# Reading side-chain swaps in a minibinder against purine nucleoside phosphorylase

The target is a Bacillaceae purine nucleoside phosphorylase: MAFTEPFLHKEKPILITESWTSLHPRLIAGFSTKLEGESRVQKNTLNLGLHVGDSTELVLKNREKAAALLGFSGDSWVCAEQVHDHHIQKVGQRKNQDLGFTSYDHAIKGADGLYTDQEGLLLALCYADCVPLYFFAGDRNMIGAAHAGWKGSVGNIGGKMVDIWREEENISPETVFVIIGPSIGSCCYEVDDYVKSKADSVLFDKKITNPPYLEKDSGKYALDLKELNRQLLIASGVKKEHIITSSLCTSCEDNLFFSHRRDNGHTGRMMSFIGISKEDKEN

The starting minibinder has 64 residues: SIEEYEEAIEIIEAILEKYPDLDPEVRSFLKIALSHNKNKKMKEIRRLNGESDDDVYGRYPDDE

This is the structural model for those sequences.
């Protein structure tokens, strides 16, 4: 089968994937670029992060642009604090409440993953290199989003989402679809023995024998975080045919993406987006 | 226990040294198992000393 990059049209401020159009007619999954925005952190870029020392006014302007392009108004956004852990929060229907669109303080506390079965909510998480995970299960029209840095990855946040859906939502892992989005590639992600050893522990627990890293020098490794998450999802029972992995490296694509590693932390944030828009009840 | 982890480490290290021509997949998994047992040993040592994984995690910040 031909492998197809899920995030195309790299000239746009928001990349909306067509890889899942056959799964649900109103399912939207997207990833922002740094194009067509205003920012004091990186001039003329689409910074969507409220917590990175940029002008709040400019970030809100950029977020309003993203909201319009996605068709999800700001009061439908649900953001997470993203503390580099593996806590996942189920979110439900809210009425006219700001859950992180205008203020970081309103984001869901302590969470690095969110999921919902409610139409009209947009799950929106921030990135500058960490792995965005997108989840869909058609049985319940369940959607999920998870932020997987190295800590969340070795904490198996992706597998935790699948396990929660199996154990608490009665969703078989075989019916789950996952997109692994644009993120730092192994070409640009060097880690030390400590991070590698933490990966080894989760690989051991899951009986994985083909580690997603290569030793470069003594004590230095090129780590493939995308592949680590993919292997862990398969170990949790997601069919490998249901997992689509973006080949895009956020560090290599310096015209398109913010990268924390490339720019030594002096950068903005992309966001991942997933939502099911509400059905029109009357014309 | 710490003693159990130490025994596993010694056995795995001896196997890796004695059999340099192991099937690559088997050798890879033994190296992973070695790393795992070392992690469990250090975690138990920290627990007995009143230390937590949060102290160690704070020294290795993630990217974003």
């Amino acid at each position: 089968m031909a492998f197809t990059e899920p995030f195309l049209h790299k000239e746009k401020p928001i990349l909306i994937t067509e890889s899942w159009t056959s799964l649900h007619p109103r399912l939207i999954a997207g990833f922002s670029t740094k194009l067509e925005g205003e920012s004091r952190v990186q001039k003329n870029t689409l910074n969507l992060g409220l917590h990175v020392g940029d002008s709040t006014e400019l970030v809100l302007k950029n977020r309003e642009k993203a909201a319009a392009l996605l068709g999800f108004s700001g009061d439908s956004w649900v953001c997470a604090e993203q503390v580099h852990d593996h806590h996942i929060q189920k979110v439900g229907q809210r009425k006219n409440q700001d859950l992180g669109f205008t203020s970081y303080d309103h984001a869901i506390k302590g969470a690095d993953g969110l999921y919902t079965d409610q139409e009209g909510l947009l799950l929106a998480l921030c990135y500058a290199d960490c792995v965005p995970l997108y989840f869909f299960a058609g049985d319940r029209n369940m959607i999920g989003a998870a932020h997987a840095g190295w800590k969340g990855s070795v904490g198996n946040i992706g597998g935790k989402m699948v396990d929660i859906w199996r154990e608490e939502e009665n969703i078989s892992p075989e019916t789950v679809f996952v997109i692994i989005g644009p993120s730092i590639g192994s070409c640009c992600y060097e880690v030390d023995d400590y991070v590698k050893s933490k990966a080894d522990s989760v690989l051991f627990d899951k009986k994985i024998t083909n580690p997603p890293y290569l030793e470069k020098d003594s004590g230095k490794y090129a780590l493939d975080l995308k592949e680590l998450n993919r292997q862990l999802l398969i170990a949790s029972g997601v069919k490998k045919e249901h997992i689509i992995t973006s080949s895009l490296c956020t560090s290599c694509e310096d015209n398109l993406f913010f990268s924390h590693r490339r720019d030594n932390g002096h950068t903005g944030r992309m966001m991942s987006f997933i939502g099911i828009s509400k059905e029109d009840k009357e014309n | 226990s710490i003693e159990e982890y130490e025994e596993a480490i010694e056995i795995i290290e001896a196997i890796l040294e004695k059999y340099p021509d192991l099937d690559p997949e088997v050798r890879s998994f033994l190296k992973i198992a070695l790393s795992h047992n070392k992690n469990k040993k250090m975690k138990e040592i920290r627990r007995l000393n009143g230390e937590s994984d949060d102290d160690v995690y704070g020294r290795y910040p993630d990217d974003e």

The site has three parts. The binder's second helix lies along the target stretch from Ser197 to Pro211, setting Phe29, Ile32, Ala33 and His36 against target Phe204. Its third helix and the following loop cover target Trp150, Lys151 and Tyr194. Its acidic tail, Asp62 to Glu64, reaches target His84, Ala128, Cys130, His260, Arg261 and Arg269.

The structures and the direction of every change in binding are computed predictions that no measurement has confirmed. Each step is compared with the reference, the best design so far, which begins as the starting sequence. All swaps are in the binder.

## 1. Asp62Gly and Glu64Lys

Asp62Gly with Glu64Lys ranks lower than the reference. In the reference, Asp62 hydrogen-bonds to the backbone of target Trp150 and Lys151, and Glu64 forms a salt bridge with target Arg269. The variant cannot be placed reliably, so its contacts are unknown. Glycine may loosen the tail and lysine may repel Arg269, but the effects cannot be separated.

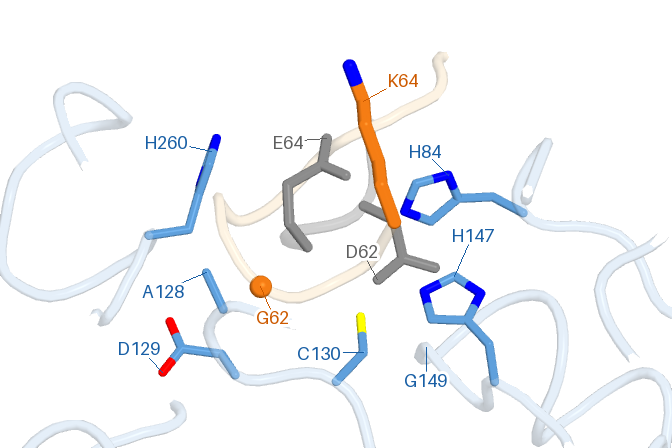
Glu64Lys and Asp62Gly are overlaid on the earlier pose near target His84, Asp129 and His260, with old side chains gray, new ones orange and target residues blue. Dashes in these pictures mark polar contacts in a single prediction; the text counts only contacts that most of the models share.

## 2. Phe29Tyr and Tyr60Ala

Combining Phe29Tyr and Tyr60Ala lowers the ranking. Tyr29 still rests against target Phe204 and Thr209, though no longer Lys207. In the loop, Ala60 keeps target Trp150 but gives up Asp192, Tyr194 and a backbone hydrogen bond to Lys151. Binder Asp62 also loses its hold on target Gly149 and Trp150. The ring at 60 may therefore help position the tail, although neither swap is tested alone.

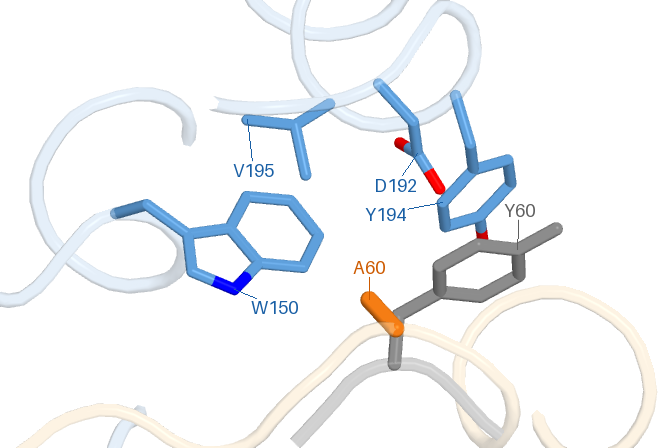
Tyr60Ala is shown with target Trp150, Asp192, Tyr194 and Val195.

## 3. Phe29Leu

Phe29Leu alone ranks far lower. Phe29, on the second helix, lies against target Phe204, Lys207 and Thr209, whereas the leucine variant has no dependable placement. Leucine is also hydrophobic, so this patch probably needs the reach or flat face of an aromatic ring.

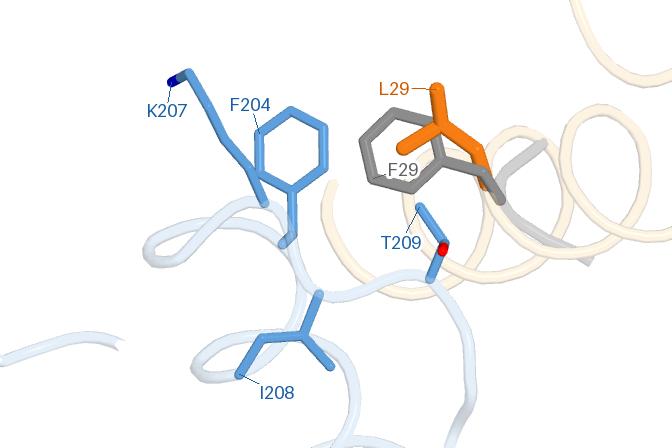
Phe29Leu appears beside target Phe204, Lys207, Ile208 and Thr209.

## 4. His36Arg and Tyr60Trp

With His36Arg and Tyr60Trp, the design ranks far lower. His36 normally hydrogen-bonds to target Ser201 while touching Phe204, and Tyr60 fits among target Trp150, Asp192 and Tyr194. Both replacements are larger and could crowd these spots, but the variant's position is too uncertain to show whether either does.

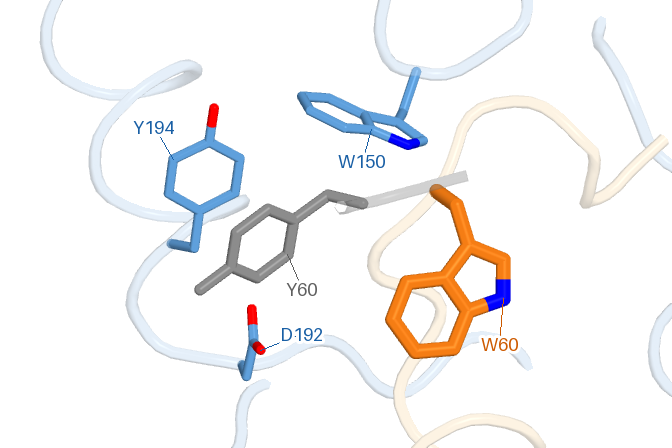
Tyr60Trp is drawn with target Trp150, Asp192 and Tyr194.

## 5. Ser35Thr and Glu64Val

The pair Ser35Thr and Glu64Val ranks lower. Ser35 hydrogen-bonds to target Asp200 in the reference, and the backbone of Glu64 pairs with that of target Ala128 and Cys130. No trustworthy arrangement emerges for the variant. Threonine's branch may fit poorly on a close helix face, and valine cannot replace the salt bridge to target Arg269. Either could contribute.

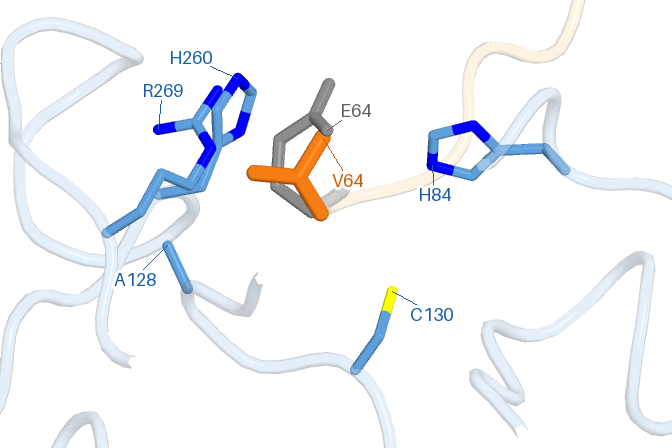
Glu64Val is shown near target Ala128, Cys130, His260 and Arg269.

## 6. Ser35Asp

On its own, Ser35Asp ranks lower. Asp35 gains a salt bridge to target Lys196, but serine's hydrogen bond to target Asp200 gives way to a close approach of negative charges. Binder Ile32 loses contact with Asp200, and binder Asn39 loses hydrogen bonds to target Ser201 and the Ser197 backbone. Repulsion seems to disturb the helix enough to outweigh both that salt bridge and another gained between binder Asp53 and target Lys198.

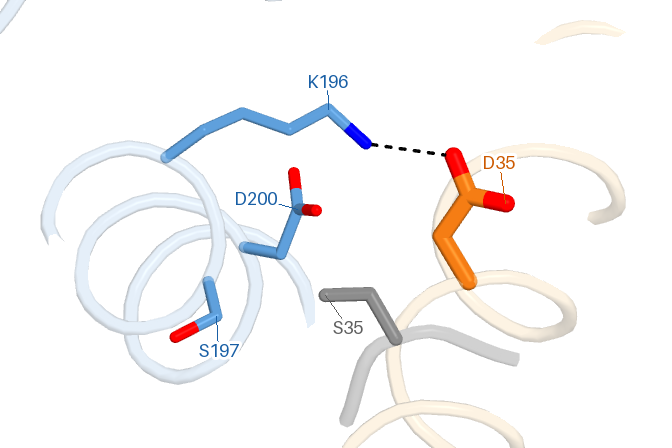
Ser35Asp sits beside target Lys196, Ser197 and Asp200.

## 7. Glu25Gln and Glu64Ser

Glu25Gln plus Glu64Ser ranks about level with the reference and is not carried forward. Gln25 only grazes target Thr209, to which glutamate makes a hydrogen bond. Ser64 preserves the backbone pairing with target Ala128 and Cys130 and trades the Arg269 salt bridge for a hydrogen bond. Unless the swaps offset each other, a neutral polar residue appears sufficient at 64.

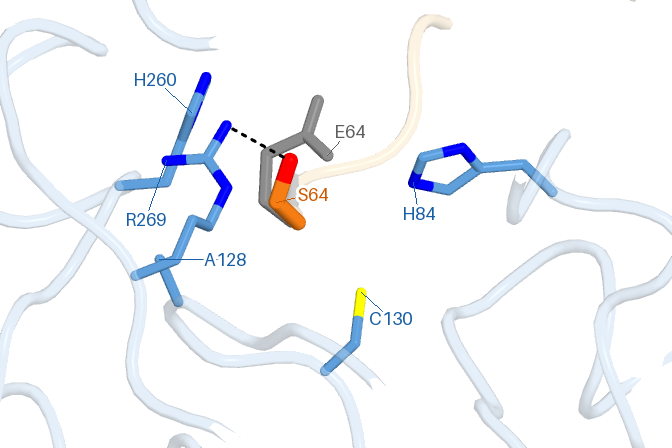
Glu64Ser is drawn with target Ala128, Cys130 and Arg269.

## 8. Tyr60Phe and Glu64Leu

Swapping in Tyr60Phe and Glu64Leu gives a lower rank. Phe60 stays against target Asp192 and Tyr194 but loses Trp150 and the backbone hydrogen bond to Lys151. Leu64 leans on target His84, abandoning the backbone pairing and Arg269. Binder Tyr57 and Asp62 shed contacts too. Removing these polar groups plausibly unseats the loop and tail, though each swap's share is unknown.

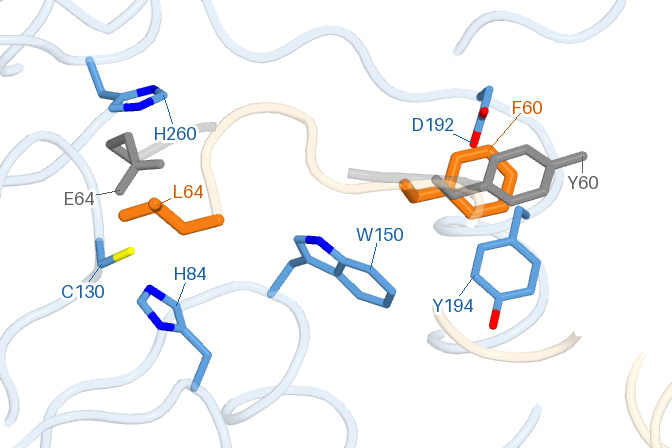
Glu64Leu and Tyr60Phe are shown near target His84, Trp150, Asp192 and Tyr194, with the old binder overlaid on the new pose.

## 9. Val56Ile

Val56Ile leaves the ranking essentially unchanged, so the reference keeps valine. Either side chain reaches from the third helix to target Tyr194, and the extra carbon finds no new partner. Binder Arg46 no longer sits close to the like-charged target Lys198, with no evident benefit.

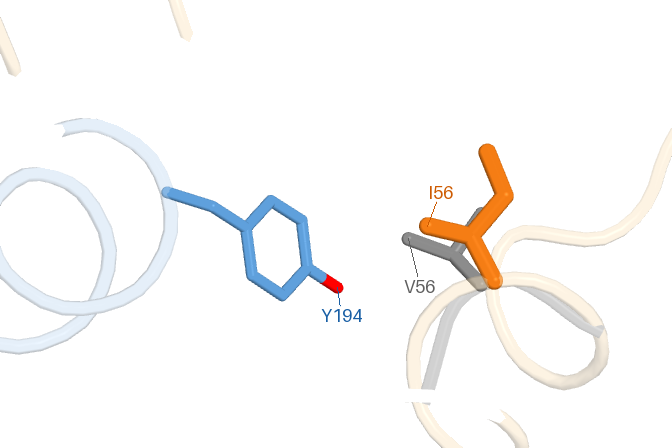
Val56Ile appears next to target Tyr194.

## 10. Asn39Arg

The Asn39Arg variant ranks lower. Asn39, on the second helix, hydrogen-bonds to target Ser197 and Ser201, while the variant's binding mode is unresolved. Arginine is probably too long to reproduce those bonds, and it would bring positive charge near target Lys198.

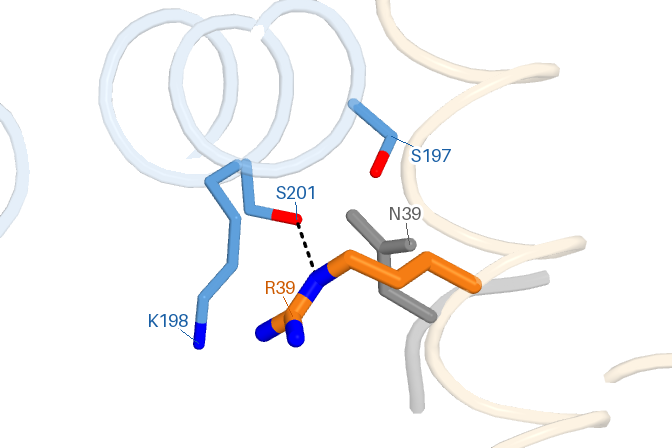
Asn39Arg is shown with target Ser197, Lys198 and Ser201.

## 11. Ser28Asn and Ser35Gly

Together, Ser28Asn and Ser35Gly rank higher, and both enter the reference. Asn28 exchanges a hydrogen bond to the target Thr209 backbone for contact with Pro211. Gly35 gives up the bond to target Asp200 and only brushes the surface. Further along, binder His36 now nestles against target Ser201, and binder Asn39 against target Lys198.

Glycine usually costs helix stability, but here the missing side chain may let the helix settle better. That would fit the lower ranks with threonine and aspartate at 35, although Asn28 could equally be responsible.

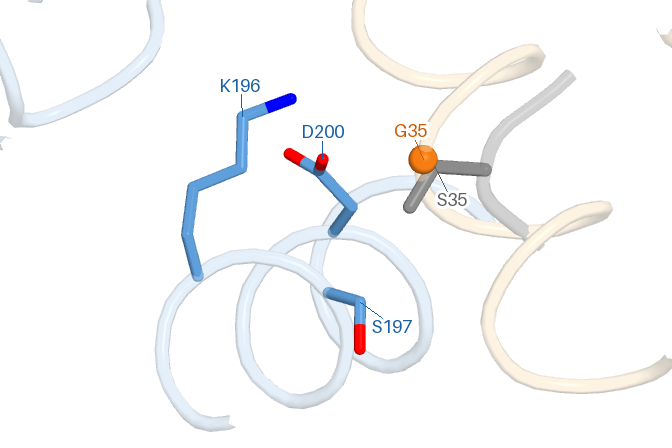
Ser35Gly is drawn opposite target Lys196, Ser197 and Asp200.

## 12. Glu25His and Ile32Tyr

Against the new reference, Glu25His with Ile32Tyr ranks far lower. Glu25 touches target Thr209, and Ile32 sits among target Asp200, Leu203, Phe204, Thr209 and Pro211. Tyrosine may be too bulky for that largely hydrophobic hollow. With no reliable model of the variant complex, histidine's part remains open.

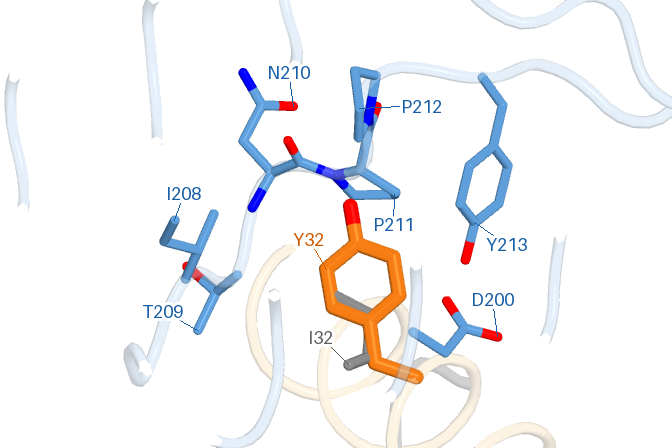
Ile32Tyr is overlaid on the earlier pose near target Asp200, Thr209, Pro211 and Tyr213.

## 13. Ile32Tyr and Gly58Lys

Ile32Tyr, this time with Gly58Lys, ranks lower. Tyr32 keeps isoleucine's partners and adds target Ile208 and Tyr213. On the third helix, Lys58 makes a backbone hydrogen bond to target Lys151, which glycine only skims. These added contacts do not explain the drop. Strain around the tyrosine or repulsion between the lysines is possible.

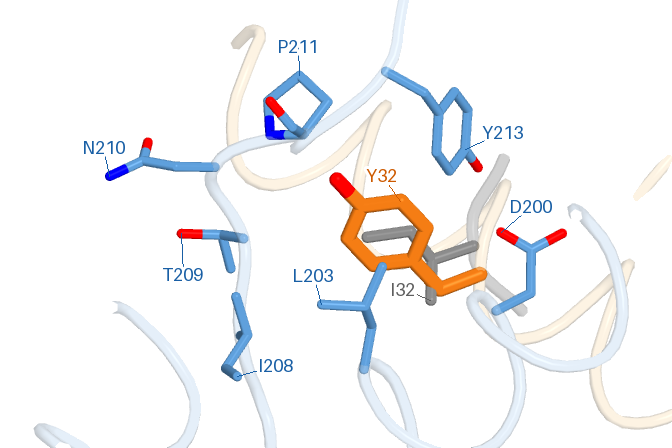
Ile32Tyr is shown among target Leu203, Ile208, Pro211 and Tyr213.

## 14. Tyr57Met and Glu64Gln

The design with Tyr57Met and Glu64Gln ranks higher and becomes the reference. Met57 retains contact with target Trp150 and Lys151, including its own backbone's bond to Lys151, but drops tyrosine's other hydrogen bonds. Gln64 keeps the backbone pairing and the contact with target His260, and hydrogen-bonds to Arg269 in place of the salt bridge.

The contacts show no clear source for the gain. Less negative charge near target Asp129 might help, as might a more adaptable side chain at 57.

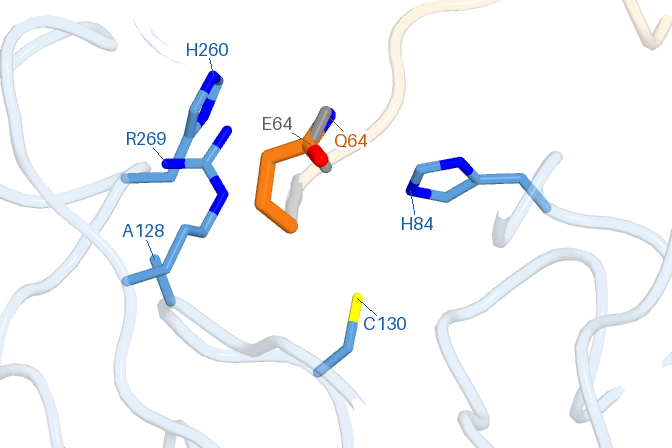
Glu64Gln appears with target Ala128, Cys130, His260 and Arg269.

## 15. Lys43Ile

Lys43Ile moves the design higher and is carried forward. Lys43, on the second helix, has no consistent target partner, and Ile43 makes only glancing contact with target Lys198. Packing explains little here, so the benefit may come from removing a positive charge near that lysine.

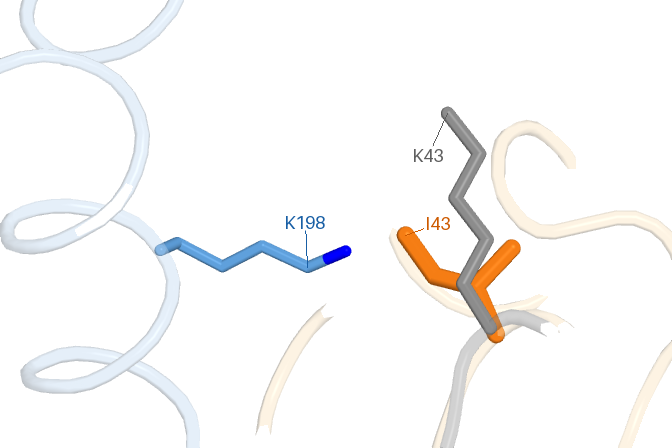
Lys43Ile is drawn beside target Lys198.

## 16. Asn39Asp and Asp62Met

Asn39Asp paired with Asp62Met ranks lower. Asp39 keeps the hydrogen bond to target Ser201 and forms a salt bridge with Lys198, which looks favorable. Met62 still touches target His84 and Lys151 but cannot make aspartate's bonds to the Trp150 and Lys151 backbone. Binder Asp63 also loses target His260, and binder Gln64 loses a backbone bond to target Asp129. The disturbed tail is the likelier cause, though the swaps are not separated.

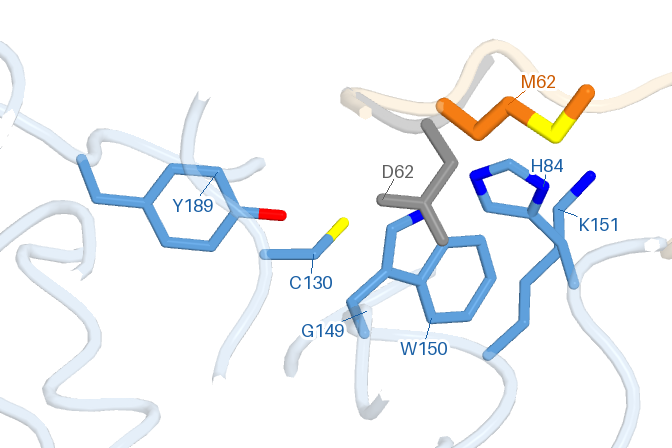
Asp62Met is shown with target His84, Gly149, Trp150 and Lys151.

## The resulting design

The best design carries Ser28Asn, Ser35Gly, Lys43Ile, Tyr57Met and Glu64Gln. It ranks far higher than the start, and its interface is predicted with confidence.

Its sequence is: SIEEYEEAIEIIEAILEKYPDLDPEVRNFLKIALGHNKNKKMIEIRRLNGESDDDVMGRYPDDQ

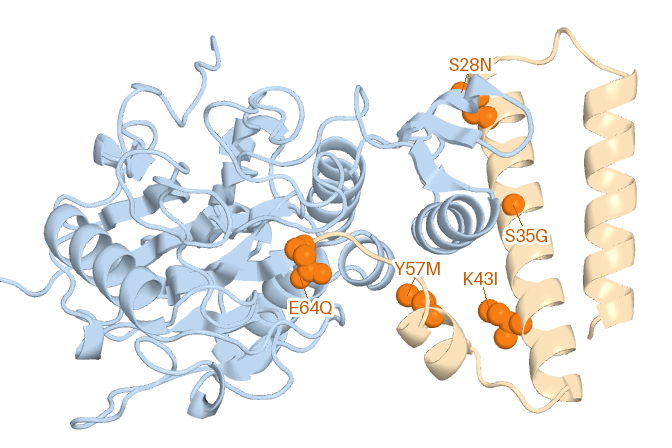
The whole final complex shows the target in pale blue and the binder in pale orange, with side chains that differ from the start as orange spheres.

## What this target wants from a binder

On the binder's second helix, the predictions favor a closely fitted core around target Phe204: an aromatic ring at 29, isoleucine at 32 and histidine at 36. The evidence is most direct at 29, where leucine alone is very costly. Nearby, they favor glycine at 35 together with asparagine at 28, a short hydrogen-bonding side chain at 39, and uncharged isoleucine over lysine at 43.

Over target Trp150, Lys151 and Tyr194, valine and isoleucine serve about equally at binder position 56, and methionine works at 57. Tyrosine is favored at 60 and aspartate at 62, although their replacements all come with a second swap. Binder Asp63, never varied, pairs with target Arg261. Position 64 appears to need a polar side chain that preserves the backbone pairing and reaches target Arg269, with no charge required.

The predictions argue against negative charge beside target Asp200 and positive charge near target Lys198. Less directly, they also disfavor bulkier residues at binder positions 32, 36 and 60, and lysine or hydrophobic side chains at 64.